Interviewer: The target is a RimJ/RimL family protein N-acetyltransferase from Nocardioides aurantiacus.

Target sequence: MADLDGVPWPPAPIRTPRLLLRRPAASDRDGVIELLCSEAATRYLGGPQSRADLSLTLPQGPTGRPGVFTIEANRQFVGTVSFDRRDASRPGHVRASGLEIEVSYAVLPDELGNGYGAEALAGALGWVAQVMPREPVVLCTQTANRASMRVAEQAGFLEVARFEEFDAEQWFGVRQPEGATA

Starting minibinder sequence: MTKEELKEEIKKLGEKFIDREFKPEELEEAKEVLDNFLKFVDKLPKGFSKRSPLTLLRIFLMFVGKK

Computed backbone of the complex, before any changes:
């Protein structure tokens, strides 16, 4: 089992033209609750949760775990970008051992039309290419989420599979490290 | 897939993630978060299983550990 081995955590914040990708902080709690309550933001991620239940059950604030960035625009929480190792027992892999670096993101609905998901993804991918330059990165999203597939394609992911997982057809793409050949 | 089948798959993958990513002193808190997340799955409307719930679980797990 491995996280992002050898990468110091937390890294320096990642800056893009409009965004800061930073360590999650306790002050993000209300933004995270808004994200989890939003039908629009969670439409392809499992659906919205009850605000009342979240307010009662979530701890007072996120702790800044390895692999997770808060996306900030204009000093406001707008979402998250995270990296993980893809579990070998799931469908969708580009190597037999699995454990590919997998990226995902979620953005608040008020920010969905601003291109923040694409900008955050590009910034995060630039960072991972520097700290893990020989690792492919994978991304999995529902085929019903056409915006997410377009964002992934614009960020350099190429489709390598489709499969059923969680009763939905999934799009699975890879971004190869520089110097890799097809 | 039924809600029970979905919960079992989330629990399996969630426990693997927790065992891989969390320190020994964090495990009890992380497993409690996973258990609470599974209770949210019980309350979800029909059709939840057509989604990818692991991203949401990962967001819940942001709350585990020292500040």
């Amino acid at each position: 089992m491995a996280d992002l081995d050898g990468v110091p955590w937390p890294p320096a914040p990642i800056r893009t033209p409009r965004l800061l990708l930073r360590r999650p902080a306790a002050s993000d709690r209300d933004g995270v609750i808004e994200l989890l309550c939003s039908e629009a933001a969670t439409r392809y991620l499992g659906g919205p949760q009850s605000r009342a239940d979240l307010s009662l059950t979530l701890p007072q604030g996120p702790t800044g775990r390895p692999g997770v960035f808060t996306i900030e625009a204009n000093r406001q929480f707008v979402g998250t970008v995270s990296f993980d190792r893809r579990d070998a027992s799931r469908p969708g892999h580009v190597r037999a051992s699995g454990l590919e670096i997998e990226v995902s993101y979620a953005v608040l609905p008020d920010e969905l039309g601003n291109g923040y998901g694409a900008e955050a993804l590009a910034g995060a991918l630039g960072w991972v290419a520097q700290v893990m330059p020989r690792e492919p990165v994978v991304l999995c999203t529902q085929t019903a989420n056409r915006a997410s597939m377009r964002v992934a394609e614009q960020a350099g992911f190429l489709e390598v599979a489709r499969f059923e997982e969680f009763d939905a057809e999934q799009w699975f793409g890879v971004r190869q490290p520089e110097g890799a050949t097809a | 897939m039924t809600k029970e089948e979905l919960k079992e798959e989330i629990k399996k993958l969630g426990e693997k993630f927790i065992d891989r990513e969390f320190k020994p002193e964090e495990l009890e808190e992380a497993k409690e978060v996973l258990d609470n997340f599974l209770k949210f799955v019980d309350k979800l409307p029909k059709g939840f299983s057509k989604r990818s719930p692991l991203t949401l679980l990962r967001i819940f797990l942001m709350f585990v550990g020292k500040k």

Designer: Every structure and every effect on binding here is a model's prediction, with no laboratory measurement behind it.

Interviewer: The first trial puts proline in place of the binder's Phe22, a loop residue resting against the target's Arg65. What happens?

Designer: Predicted affinity falls sharply, and the binder has no reliable placement on the target. Proline removes the aromatic ring and restricts the backbone, either of which could matter. The starting design remains the baseline.

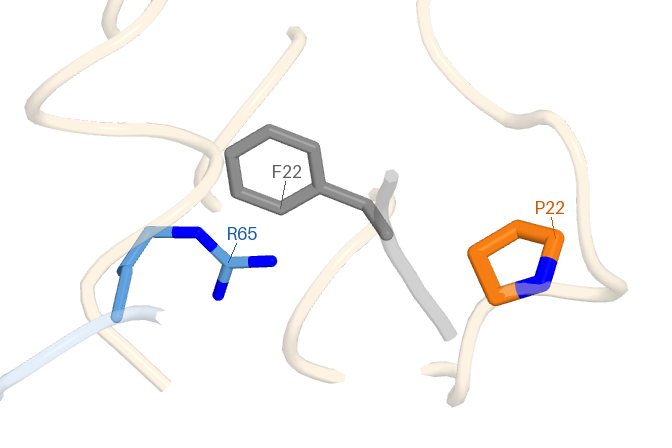
Proline in place of Phe22, overlaid on the earlier pose near target Arg65, with the old side chain gray, the new one orange and target residues blue. In every panel, a dashed line is a polar contact in that particular model; the discussion ignores those that don't recur across predictions.

Interviewer: What about isoleucine in place of Arg20, which forms a salt bridge from the first helix to the target's Asp84?

Designer: That is predicted to be damaging, and the binding pose becomes uncertain. Isoleucine cannot pair with a carboxylate, so this acidic patch probably favors a positive charge. Arg20 stays.

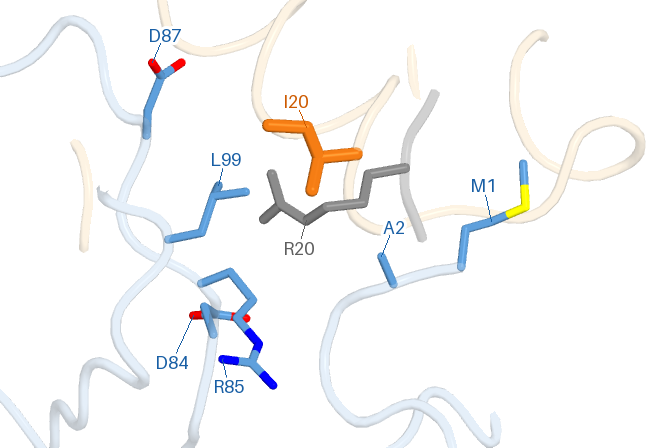
Isoleucine in place of Arg20, with target Asp84, Arg85 and Asp87.

Interviewer: In the second helix, Lys43 has a salt bridge to the target's Asp53. How does tyrosine fare there?

Designer: Predicted affinity decreases greatly, leaving no trustworthy pose. Tyrosine's hydroxyl is presumably a poor substitute for the charge, and the baseline keeps its lysine.

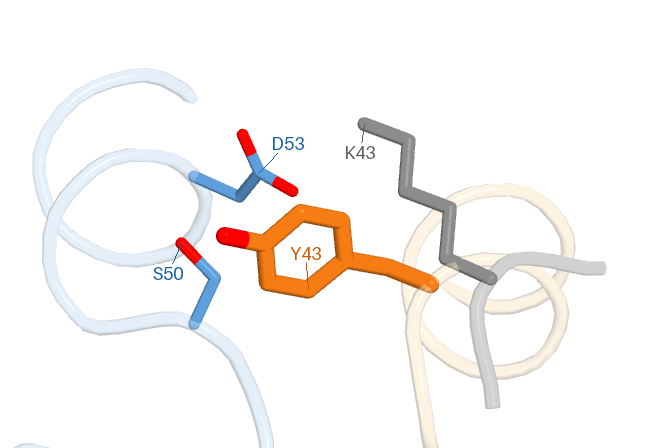
Tyrosine in place of Lys43, overlaid on the earlier pose beside target Ser50 and Asp53.

Interviewer: Now take phenylalanine in place of Glu21 and glycine in place of Arg51. Glu21 sits close to the target's Asp3 and Asp84, with a backbone hydrogen bond to Arg65. Arg51, in a loop, leans on the target's Tyr44 and Leu45.

Designer: Predicted affinity rises, and both enter the baseline. Phe21 lies against the target's Ala2, Asp3, Asp84 and Arg85, while Gly51 only grazes the surface. Removing a negative charge beside two aspartates plausibly relieves repulsion, and glycine may free the loop, but their contributions cannot be separated.

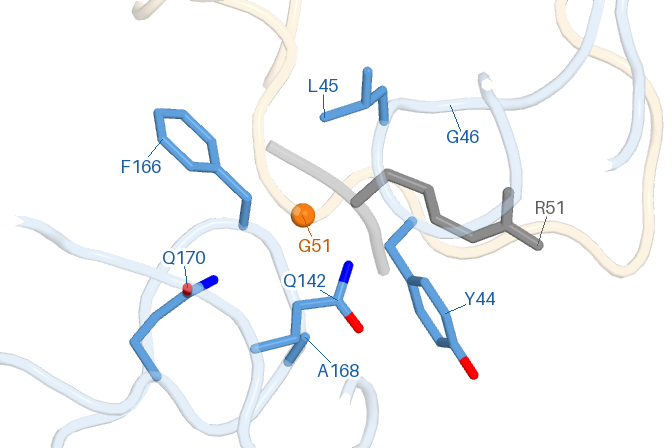
Glycine in place of Arg51, with target Tyr44, Leu45, Gln142 and Phe166.

Interviewer: The binder's Pro45, in that same loop, just brushes the target's Pro48. What does methionine do in its place?

Designer: It lowers predicted affinity, so proline stays. Methionine finds no lasting partner, and the binder's Met1 loses its hold on the target's Phe166 and Asp167. Proline may matter more for shaping the loop than for touching the target.

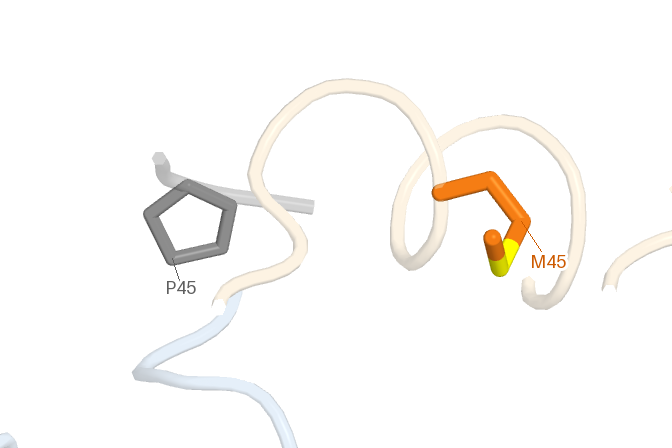
Methionine in place of Pro45, with the old binder overlaid on the new pose.

Interviewer: And glutamate in place of Thr55, which meets the target's Leu45 from the third helix?

Designer: The replacement is predicted to be tolerated, without a clear gain, and is not kept. Glutamate retains the Leu45 contact and hydrogen-bonds to the target's Ser104. That bond may merely offset the cost of bringing a charge into the interface.

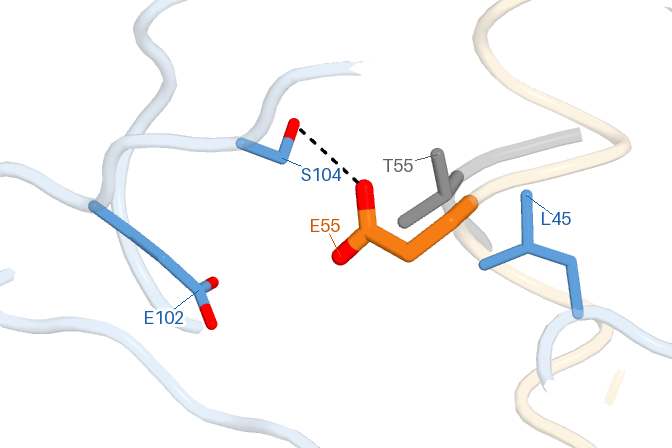
Glutamate in place of Thr55, with target Leu45, Glu102 and Ser104.

Interviewer: Pro53, at the start of that helix, sits against the target's Phe166. Suppose arginine replaces it.

Designer: Predicted affinity falls steeply, and no dependable pose emerges. Proline suits the first turn of a helix and offers the aromatic ring a compact, nonpolar surface. A long, charged side chain probably serves neither role, so Pro53 remains.

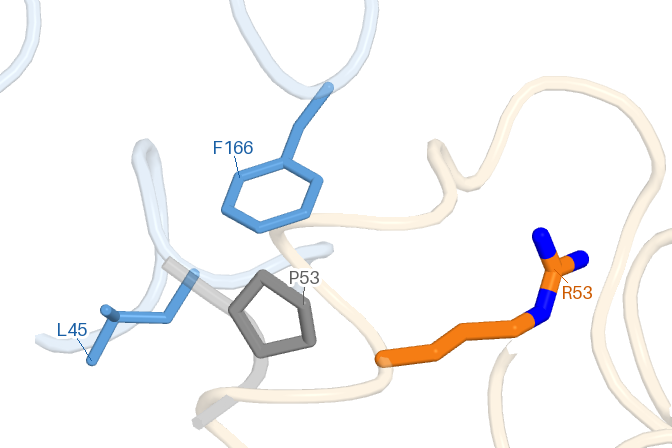
Arginine in place of Pro53, with target Leu45 and Phe166.

Interviewer: Next come lysine in place of Phe40 and glutamate in place of Leu54. Phe40, in the second helix, contacts the target's Gln49, Asp53 and Leu54. The binder's own Leu54 contacts the target's Arg90 and Phe166.

Designer: The pair is predicted to be severely damaging and is dropped. The binder's placement becomes uncertain. Charging two hydrophobic contact positions is the likely trouble, though either replacement could account for most of it.

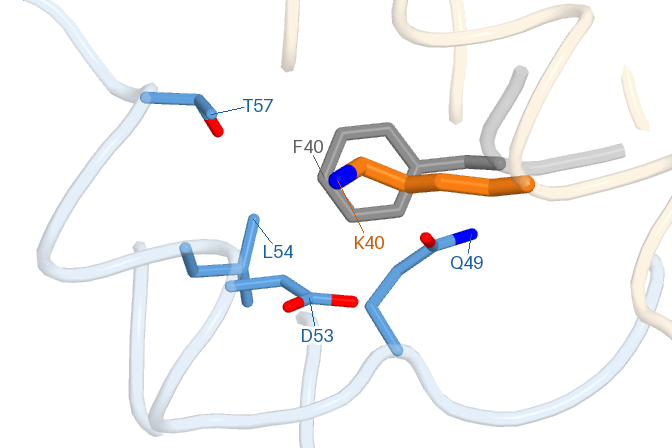
Lysine in place of Phe40, with target Gln49, Asp53, Leu54 and Thr57.

Interviewer: What if the only replacement is valine in place of the binder's Leu54, beside that same Arg90 and Phe166?

Designer: Predicted affinity is essentially unchanged, and the baseline keeps leucine. Valine still touches Phe166 but no longer reaches Arg90, suggesting that a smaller hydrophobic side chain is enough here.

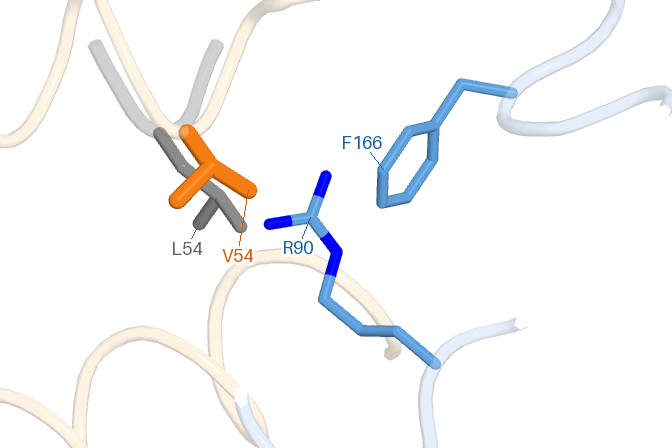
Valine in place of Leu54, with target Arg90 and Phe166.

Interviewer: Leu61, in the third helix, only skims the target's Arg65. How does asparagine do in its place?

Designer: There is a large decrease in predicted affinity, so leucine stays. Asparagine skims the target's Thr63 and Arg65, while the binder's Phe22 loses Arg65 and its Phe60 loses the target's Leu36. The contacts at position 61 hardly explain this. Leucine may support the binder's own fold.

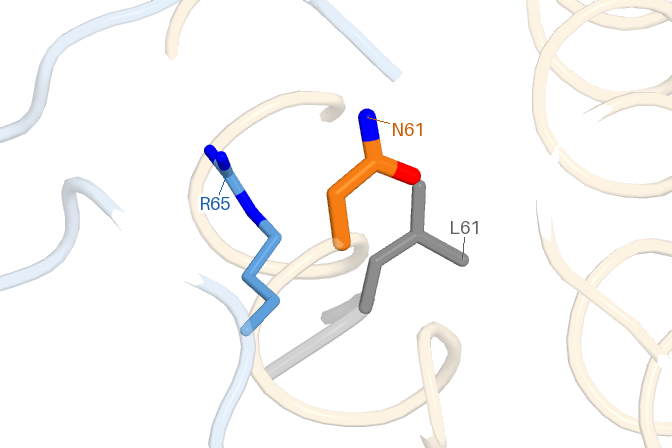
Asparagine in place of Leu61, with target Arg65.

Interviewer: What about asparagine in place of Ser52, a loop residue in faint contact with the target's Tyr44 and Leu45?

Designer: This is predicted to be advantageous and joins the baseline. Asparagine settles against Leu45, and in the second helix the binder's Glu29 and Val33 pick up the target's Pro59. The slightly larger polar side chain may fill the space better.

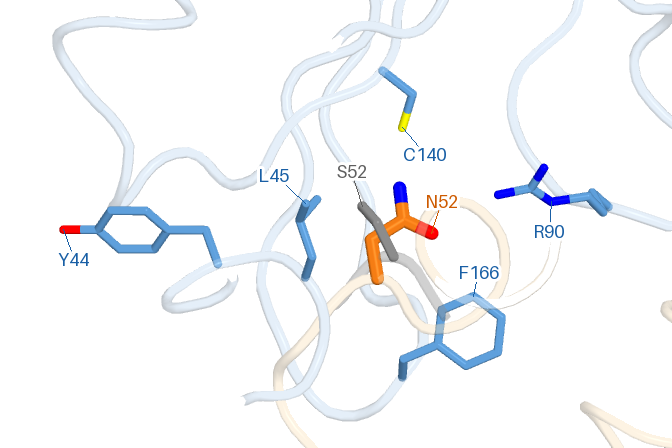
Asparagine in place of Ser52, with target Tyr44, Leu45 and Phe166.

Interviewer: Then comes tyrosine in place of Asn36, which touches the target's Thr57 from the second helix, together with phenylalanine in place of Asn52, which touches Leu45.

Designer: Predicted affinity decreases, and both asparagines stay. Tyr36 keeps the Thr57 contact, while Phe52 rests on the target's Phe166 instead of Leu45. A ring may be too bulky for that loop position, but the tyrosine could also be responsible.

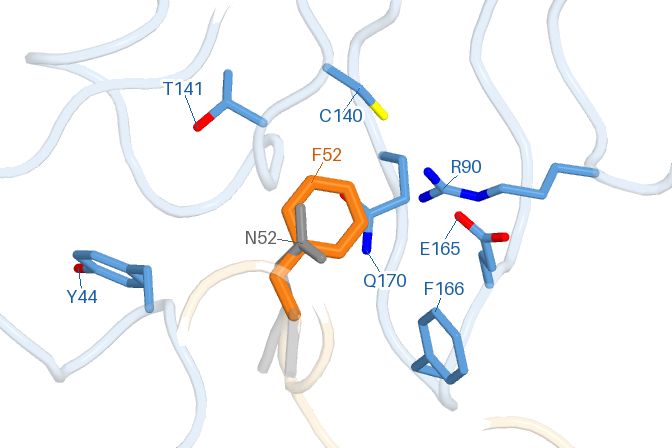
Phenylalanine in place of Asn52, with target Tyr44, Phe166 and Gln170.

Interviewer: In the third helix, Arg58 makes salt bridges to the target's Asp84 and Glu102 and lies near its Arg90. What does lysine do there?

Designer: It increases predicted affinity and is carried forward. Both salt bridges survive, and the close approach to Arg90 disappears. Lysine's smaller charged tip seems to serve the two acids with less repulsion from the arginine.

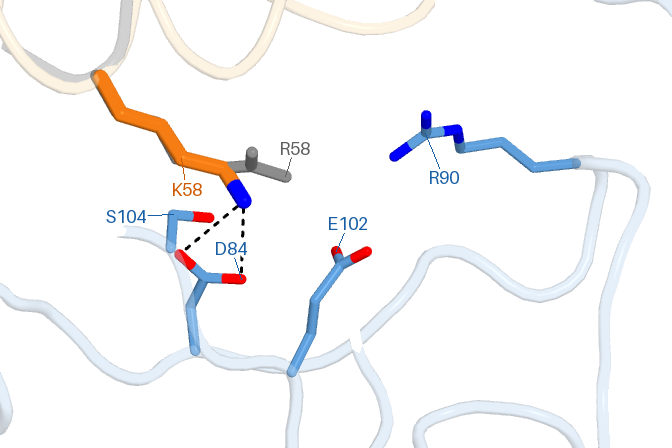
Lysine in place of Arg58, with target Asp84, Arg90, Glu102 and Ser104.

Interviewer: And isoleucine in place of Ser49, a loop residue next to the target's Asp167?

Designer: Predicted affinity holds about steady, so serine stays. Isoleucine gives up Asp167 and only lightly meets the target's Phe166, so its extra hydrophobic surface apparently goes unused.

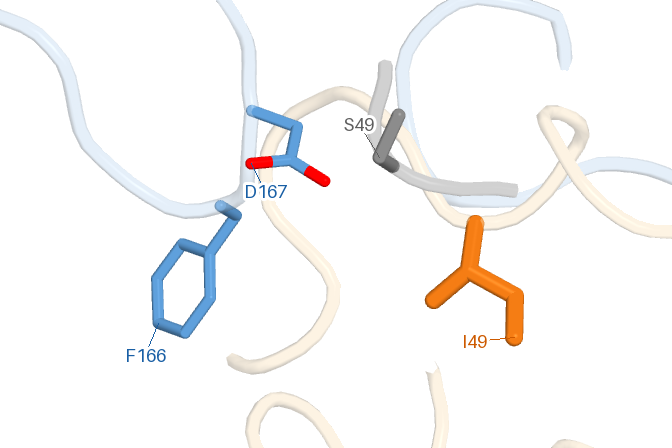
Isoleucine in place of Ser49, with target Phe166 and Asp167.

Interviewer: Consider threonine in place of Lys58 with histidine in place of Phe63. Lys58 bridges to the target's Asp84 and Glu102. Phe63, ending the third helix, nestles among the target's Asp28, Arg29, Val32 and the stretch from Leu58 to Pro62.

Designer: Predicted affinity falls a long way, and neither is kept. Threonine loses both salt bridges and just reaches the target's Ser82. Histidine retains only Arg29, Leu58 and Pro59. Both the lost charge and the poorer filling of the pocket could contribute, in unknown shares.

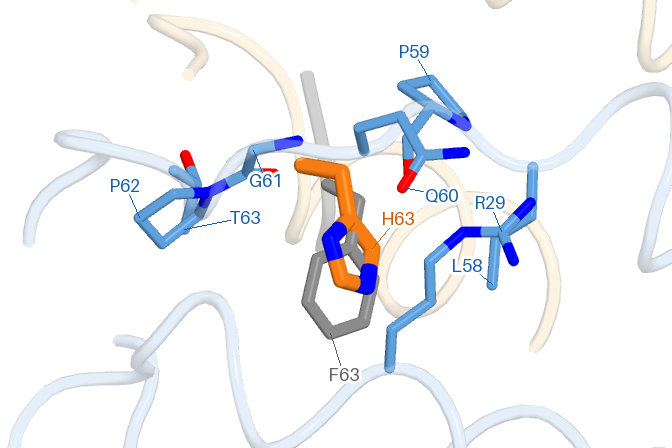
Histidine in place of Phe63, with target Arg29, Leu58, Pro59 and Pro62.

Interviewer: What about leucine in place of Phe17 and tyrosine in place of Phe48? Phe17, in the first helix, contacts the target's Arg65 and Asp84, while Phe48, in a loop, grazes its Gly46.

Designer: Together they raise predicted affinity and become part of the baseline. Leu17 has only a light contact with Asp84. Tyr48 hydrogen-bonds to the target's Glu39 and lies along its Arg43, Gly46, Gly47 and Pro48, while the binder's Arg20 gains a salt bridge to Asp87. The hydroxyl may anchor the loop, though tyrosine is never tried alone.

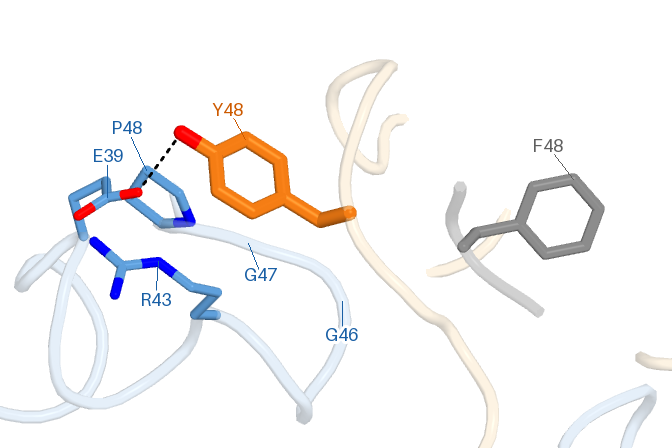
Tyrosine in place of Phe48, with the old binder overlaid on the new pose beside target Glu39, Arg43 and Gly46.

Interviewer: Now take proline in place of both Phe22 and Lys67. In this baseline, Phe22 only brushes the target's Met1 and Thr63, and Lys67, at the chain's end, has no steady partner.

Designer: The combination is predicted to be damaging and is not adopted. Pro67 meets the target's Pro62, and Pro22 grazes its Ala2. However, the binder's Phe21 loses Asp3 and Asp84, and Arg20 loses its bridge to Asp87. Given the first trial, Pro22 probably disturbs its neighbors, although Pro67 cannot be ruled out.

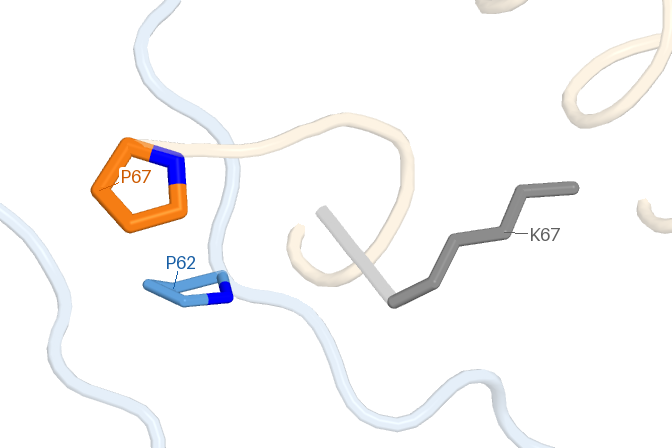
Proline in place of Lys67, with the old binder overlaid on the new pose near target Pro62.

Interviewer: Which design comes out best overall?

Designer: The one carrying Leu17, Phe21, Tyr48, Gly51, Asn52 and Lys58. Its predicted affinity is far above the starting design's, and its interface is modelled with confidence.

Final sequence: MTKEELKEEIKKLGEKLIDRFFKPEELEEAKEVLDNFLKFVDKLPKGYSKGNPLTLLKIFLMFVGKK

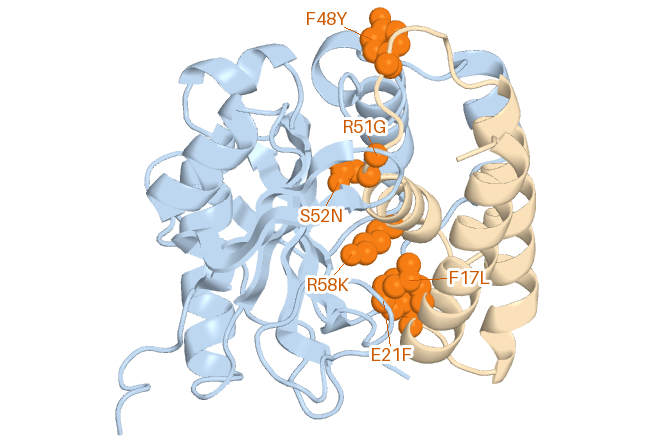
The whole final complex, with the target pale blue, the binder pale orange and side chains that differ from the start as orange spheres.

Interviewer: So what does this target want from a binder?

Designer: The predictions favor positive charges facing its acids: binder Arg20 by Asp3 and Asp87, Lys43 by Asp53, and Lys58 between Asp84 and Glu102. They also favor hydrophobic contacts: binder Phe40 on the target's Leu54, Pro53 on Phe166, Ile59 and Phe60 on Leu36, and Met62 and Phe63 around Val32. In the binder's long loop, they favor Tyr48 reaching Glu39 and a modest polar residue at 52, where asparagine ends up hydrogen-bonding to the target's Gln142 and Gln170.

The predictions argue against removing those positive charges, putting proline at 22, arginine at 53 or asparagine at 61, and exchanging Pro45 for methionine. With less certainty, since the evidence comes from paired replacements, they also disfavor an acid at 21, charges at 40 and 54, a bulky ring at 52 and histidine at 63.